# A nanobody against an archaeal PRC-barrel protein

The nanobody covered a surface of β-strands, flanking loops and short helical segments on an archaeal PRC-barrel domain-containing protein. All structures and binding effects described here were computed, not measured.

Target sequence: MLNTKNLNSVQGLSVYTDAGEFFGIIEEAILHTNKVDSWKVKATTRSYLSRAMPGAKGVILPHHHIKAIGDVVIISRAAAPIMTEE

Starting nanobody: QVQLVESGGGLVQPGGSLRLSCAASGSTSSINIMGWYRQAPGKQRELVAHITPYGSAEYADSVKGRFTISRDNAKNTVYLQMNSLKPEDTAVYYCNESPLGVFFDSGLGGLGYGSWGQGTQVTVSS

Backbone model:
Amino acid sequence: MLNTKNLNSVQGLSVYTDAGEFFGIIEEAILHTNKVDSWKVKATTRSYLSRAMPGAKGVILPHHHIKAIGDVVIISRAAAPIMTEE
Amino acid sequence: QVQLVESGGGLVQPGGSLRLSCAASGSTSSINIMGWYRQAPGKQRELVAHITPYGSAEYADSVKGRFTISRDNAKNTVYLQMNSLKPEDTAVYYCNESPLGVFFDSGLGGLGYGSWGQGTQVTVSS
């Protein structure tokens, strides 16, 4: 059964890594020609991204790194910046 | 870890052209964002262009219409075609490869977090 999502319903969803880490919030889709290319994901104060890259405002997330879109968005942990702190 | 090797830099007269190449070694390079940055003496490193795995490209305003970024995913290589070169384009050009494009202000490219090449010198002078 196909899961169909409107872009408006994906905007604002929380992004988690497949290890369960809160990564950020979907801000908007980026289209290229006739398809979704990537997603703009904003960092928050508690997000993985803010801890891994202090001062980061967000990321451009190529669509290929998304594993699932449901009530939340799941990305591969391998795509996330490596933590430099314990 | 991805290894990046830039080539194609050199000395060129104003109005001339150069094509930079960056070969990446690594199994994940074809799904990552590739980019070119440059650093002129006494200045901060700045984004020149980057390209997503799907071909979406973004350029610094100072190079729009003159530079073209492209990629060949089968060869894990990214290219920067630089036309209509100006003395202001003189810099060391660095290749970058990152899974995501991290930014630190409202949409301008920031420093990548992944792998960097050693750089290739581009000098534009008469």

Numbering is sequential along each chain, not by an antibody scheme. At the start, CDR1 lay against target P62, H64 and H65, and CDR2 reached target D37. CDR3 made backbone hydrogen bonds along the target's K57–I60 strand.

## Trial 1: P53N and F103I

Adding P53N and F103I was predicted to make binding weaker. Binder I103 kept the phenylalanine's contacts, but N53 lost the proline's packing against target P62, and binder I31 lost contacts with target H64 and H65. This pointed to position 53 as the likelier cause.

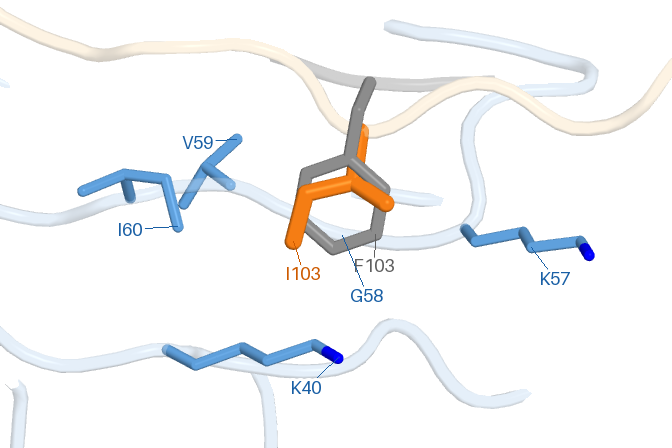
F103I beside target K40 and K57–I60, with the old side chain gray, the new one orange and target residues blue. Only one of the repeated predictions is pictured each time, with dashes for its possible hydrogen bonds; the description keeps to bonds found in a majority of the models.

## Trial 2: T52V and L100N

For the T52V and L100N variant, predicted affinity declined sharply, and no reliable binding pose emerged. Valine lacks the hydroxyl with which binder T52 had hydrogen-bonded to target D37. Polar asparagine replaced a leucine that had rested on hydrophobic target F23, V59, L61 and A79. Either loss could have mattered.

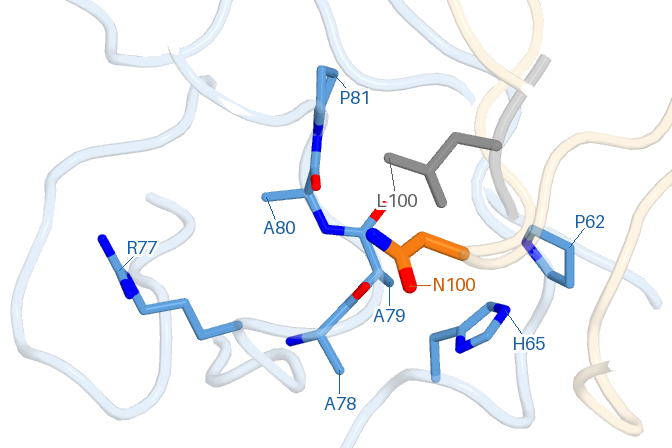
L100N, overlaid on the earlier design's pose, near target P62, H65 and R77–P81.

## Trial 3: Y54K and G55P

Y54K with G55P weakened modelled binding. Both new residues made backbone hydrogen bonds to target H32, and binder K54 still touched target D37. However, the tyrosine's packing against target H64 disappeared, which may have outweighed those gains.

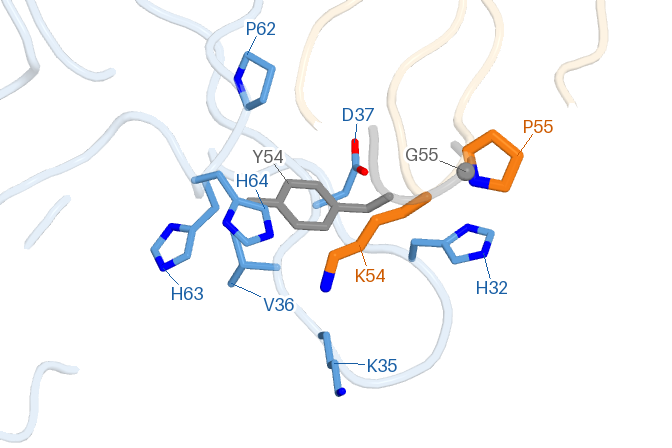
Y54K and G55P near target H32, D37 and H64.

## Trial 4: S56V and F103L

For S56V and F103L, binding was expected to hold. Binder V56 settled against target H32 and D37, which serine had only grazed. Binder L103 stayed on target G58–I60 but lost target K40 and the backbone bonds to the strand. These changes may have been minor or offsetting.

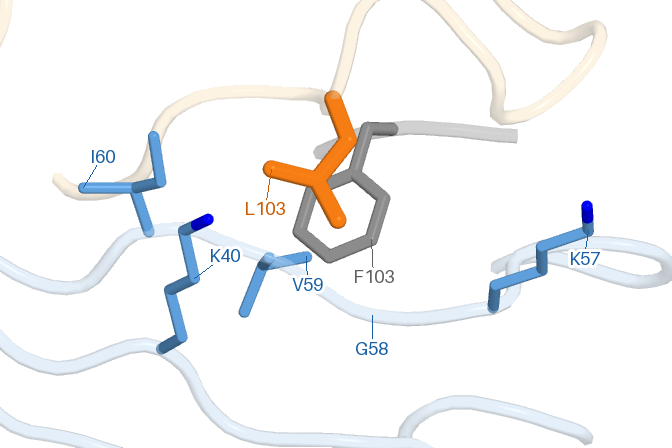
F103L beside target K40 and K57–I60.

## Trial 5: L100D and F103Y

Two CDR3 mutations, L100D and F103Y, greatly weakened predicted binding, and the binder could not be placed reliably. Tyrosine added only a hydroxyl, whereas aspartate brought a charge to the hydrophobic patch around target V59 and L61, probably the costlier change.

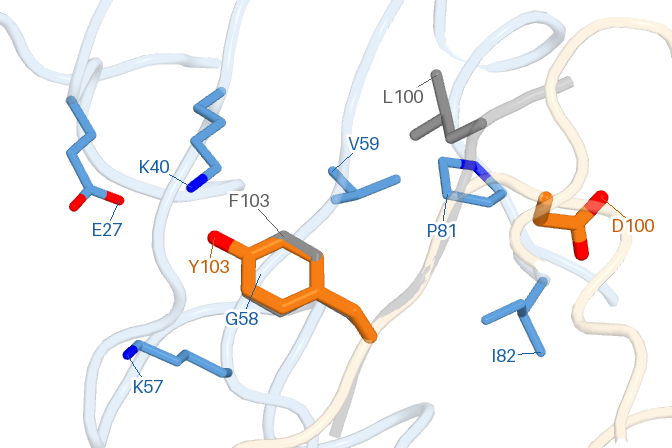
F103Y and L100D with target K40, K57–V59 and P81.

## Trial 6: L100V and F103L

Introducing L100V and F103L was predicted to make no real difference. Of the leucine's partners, the shorter binder V100 kept only target V59, while binder L103 again lay on target G58–I60. A smaller aliphatic side chain apparently sufficed at position 100.

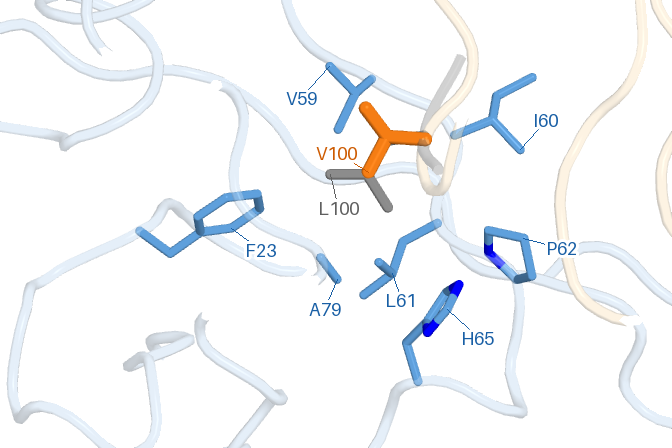
L100V near target F23, V59, L61 and A79.

## Trial 7: S56R and L100P

With S56R and L100P, computed affinity dropped steeply, leaving no dependable pose to interpret. Binder S56 had contributed little contact, while L100 had covered the patch around target V59 and L61. Proline may have distorted CDR3 there, although its effect was not isolated.

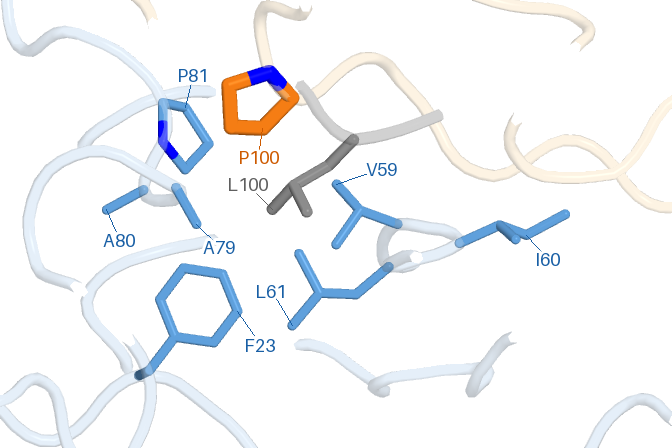
L100P near target F23, V59, L61 and A79.

## Trial 8: P53K and L100W

P53K with L100W severely weakened modelled binding, and the complex had no trustworthy arrangement. Tryptophan may have been too bulky for the leucine's place by target V59 and L61. Lysine also replaced the proline that had rested on target P62, so the cause remained open.

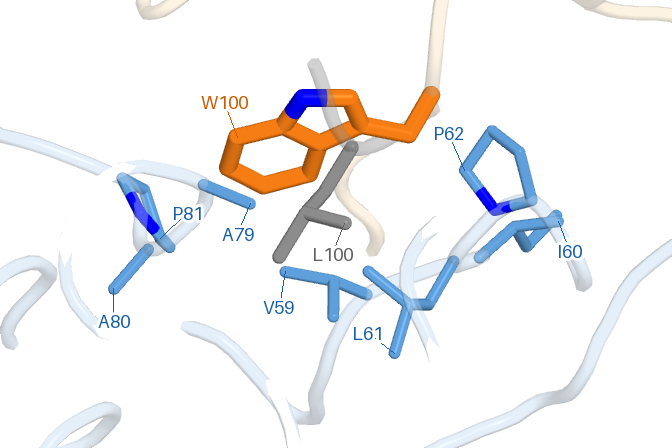
L100W near target V59–P62 and A79–P81.

## Trial 9: F103L and Y113S

For F103L and Y113S, the model expected binding to stay level. Binder L103 kept its packing but not its backbone bonds. Binder S113 gave up the tyrosine's contacts with target M53 and A79, and binder P99 lost its bond to target H65. New contacts, from binder S56 to target H32 and binder S106 to target K57, may have compensated.

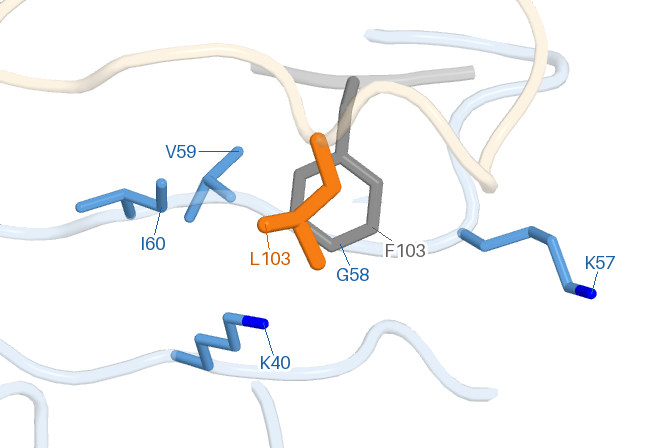
F103L alongside target K40 and K57–I60.

## Trial 10: S56R and G101S

S56R in CDR2 and G101S in CDR3 strengthened predicted binding. Where serine had hardly reached the target, binder R56 lay against target I30, H32 and D37 and formed a salt bridge with that aspartate. Binder S101 kept the glycine's backbone bond to target I60, and binder Y113 gained contact with target A80. Arginine seemed the likelier contributor, which also implicated L100P in trial 7. This variant replaced the start as the best design so far.

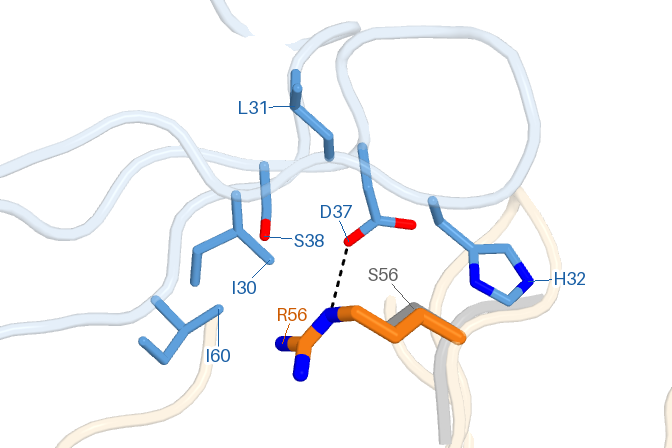
S56R beside target I30, H32 and D37.

## Trial 11: S30L and L100D

Adding S30L and L100D was expected to make binding much weaker, and no credible pose resulted. Binder S30 had only brushed target H64, whereas L100 had sat against target V59, L61 and P81. As in trial 5, the cost of burying a carboxylate was the probable explanation.

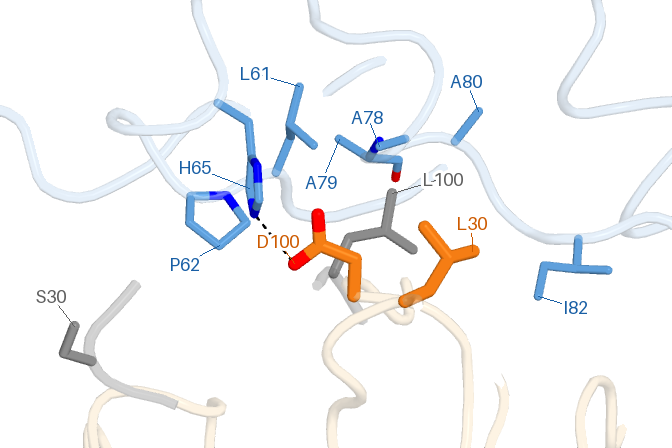
L100D and S30L with target L61, P62, H65 and A79.

## Trial 12: F103L and F104L

For the F103L and F104L variant, predicted affinity held steady. Binder L103 retained the backbone bonds to target K57 and G58 and most of the packing. Binder L104 kept target A56 but lost target G55. Neither aromatic ring appeared essential.

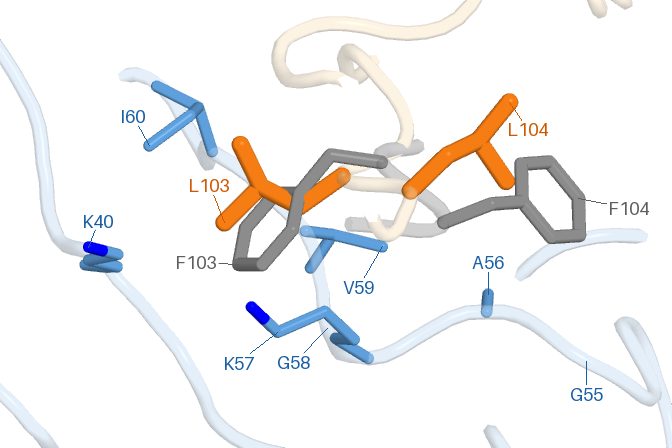
F103L and F104L along target K40 and G55–I60.

## Trial 13: Y54D and P99S

Y54D with P99S weakened computed binding by a wide margin. Binder D54 still hydrogen-bonded to target H64, but it lost the ring's packing and put a negative charge near target D37. Binder S99 stayed in contact with target H65 and A79, so repulsion and lost packing at position 54 were the more plausible causes.

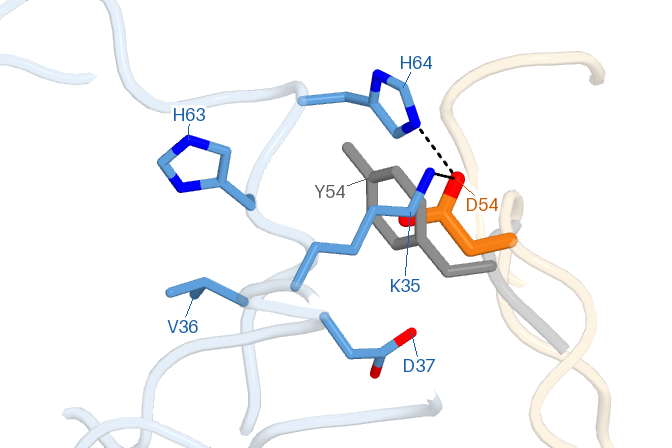
Y54D near target K35, D37, H63 and H64.

## Trial 14: S30A and V102I

For S30A and V102I, binding was expected to hold. Binder A30 made no lasting contact where serine had made little, and I102 leaned on target M53 just as valine had. The extra methyl group at position 102 seemed to add nothing.

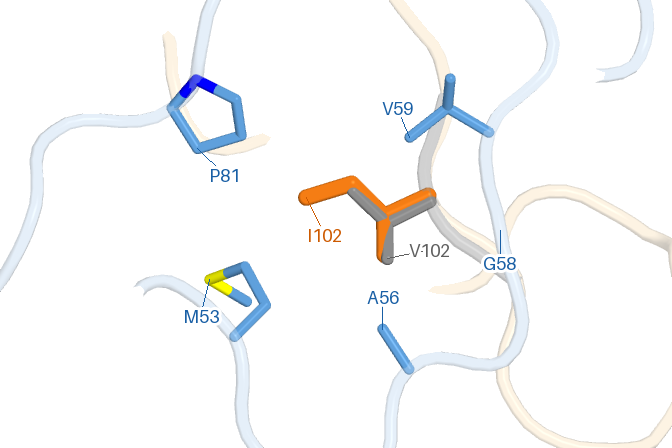
V102I near target M53, A56 and V59.

## Trial 15: T52H and L100I

T52H in CDR2 and L100I in CDR3 weakened predicted binding. Binder I100 kept the leucine's partners and added target A79. Binder H52 reached target I60 but lost the threonine's hydrogen bond to target D37, while binder I31 and Y54 lost bonds to target H65 and H64, respectively. The larger histidine may have unsettled this region.

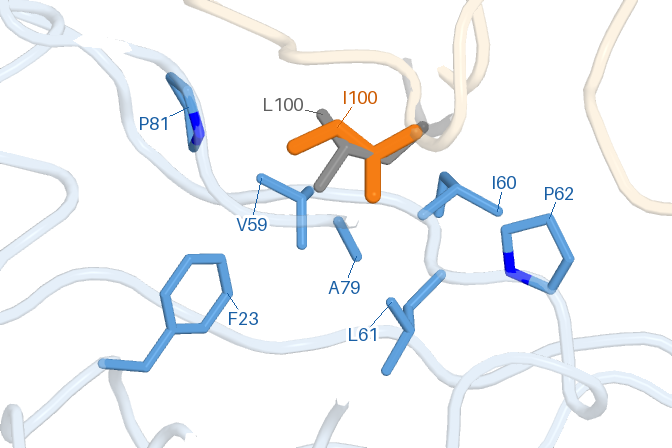
L100I beside target V59, L61, A79 and P81.

## Trial 16: S101R and D105N

Introducing S101R and D105N was predicted to leave binding much the same. Binder R101 kept the bond to target I60, as expected of a contact made through the backbone. Binder N105 packed more closely against target K57, while binder Y113 lost contacts with target A79 and A80.

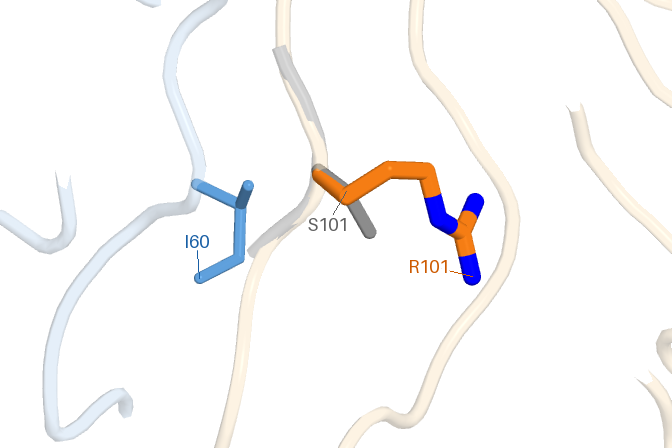
S101R beside target I60.

## Trial 17: G55K and R56T

With G55K and R56T, modelled affinity declined. Binder T56 hydrogen-bonded to target H32 and D37 but lacked the arginine's salt bridge and its reach to target I30. Binder K55 lost the glycine's backbone bond to target H32. Both losses could have contributed.

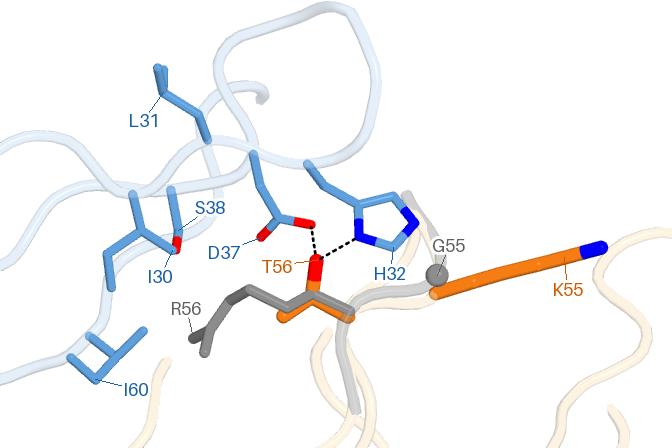
R56T and G55K near target I30, H32 and D37.

## Trial 18: Y54F and F104T

Y54F with F104T strengthened computed binding. Binder F54 gave up the tyrosine's hydrogen bonds to target H64 but held a ring against target K35, D37 and H64. Binder T104 lost most of the phenylalanine's contact with the target's G55–A56 loop. Meanwhile, binder P53, P99 and V102 gained packing against target H64, H65 and A56, respectively. A closer overall fit may explain what the mutated residues' own contacts did not. Both mutations joined the best design so far.

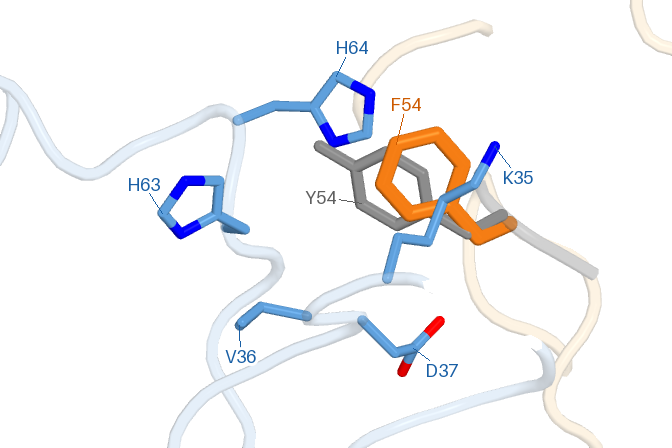
Y54F beside target K35, D37 and H64.

## Trial 19: L111M and Y113T

For L111M and Y113T, the model expected binding to rise. Binder L111 had only skimmed the target's M53–A56 loop, whereas the more flexible methionine settled against target M53 and A56. Binder T113 traded the tyrosine's contacts with target A80 and P81 for target M53. Fuller burial of that hydrophobic residue may explain the gain, and both mutations were kept.

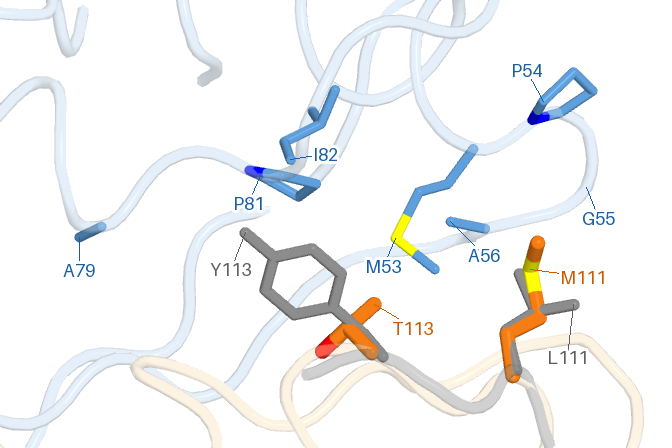
L111M and Y113T near target M53, A56 and P81.

## The final design

The best design overall came from trial 19 and carried Y54F, S56R, G101S, F104T, L111M and Y113T. It was predicted to bind far better than the start, with moderate confidence in the modelled interface.

Final sequence: QVQLVESGGGLVQPGGSLRLSCAASGSTSSINIMGWYRQAPGKQRELVAHITPFGRAEYADSVKGRFTISRDNAKNTVYLQMNSLKPEDTAVYYCNESPLSVFTDSGLGGMGTGSWGQGTQVTVSS

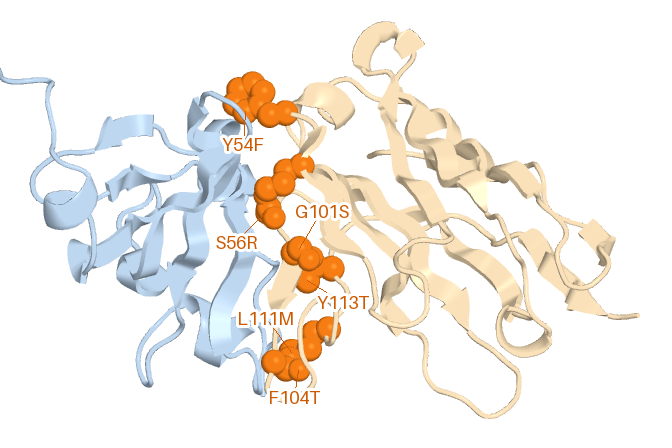
The final complex, with the target pale blue, the binder pale orange and side chains that differ from the start as orange spheres.

## What this target wants from a binder

Because mutations came in pairs, preferences at single positions are inferences. In CDR3, the predictions favored a medium-sized aliphatic residue at binder position 100, against target V59 and L61. Leucine was retained and valine tolerated. Binder positions 101 and 103 paired with the target strand through their backbones; 101 accepted varied side chains, and 103 either phenylalanine or leucine. Binder M111 and T113 were favored together, joining binder V102 around target M53.

In CDR2, the predictions favored complementing target D37 with a hydrogen bond from binder T52 and a salt bridge from binder R56. They also favored proline at binder position 53, against target P62, and an aromatic ring at 54, against target H64.

The predictions argued against asparagine, aspartate, proline or tryptophan at binder position 100, against replacing binder T52 or P53, and against a charge at binder position 54, especially a negative one beside target D37.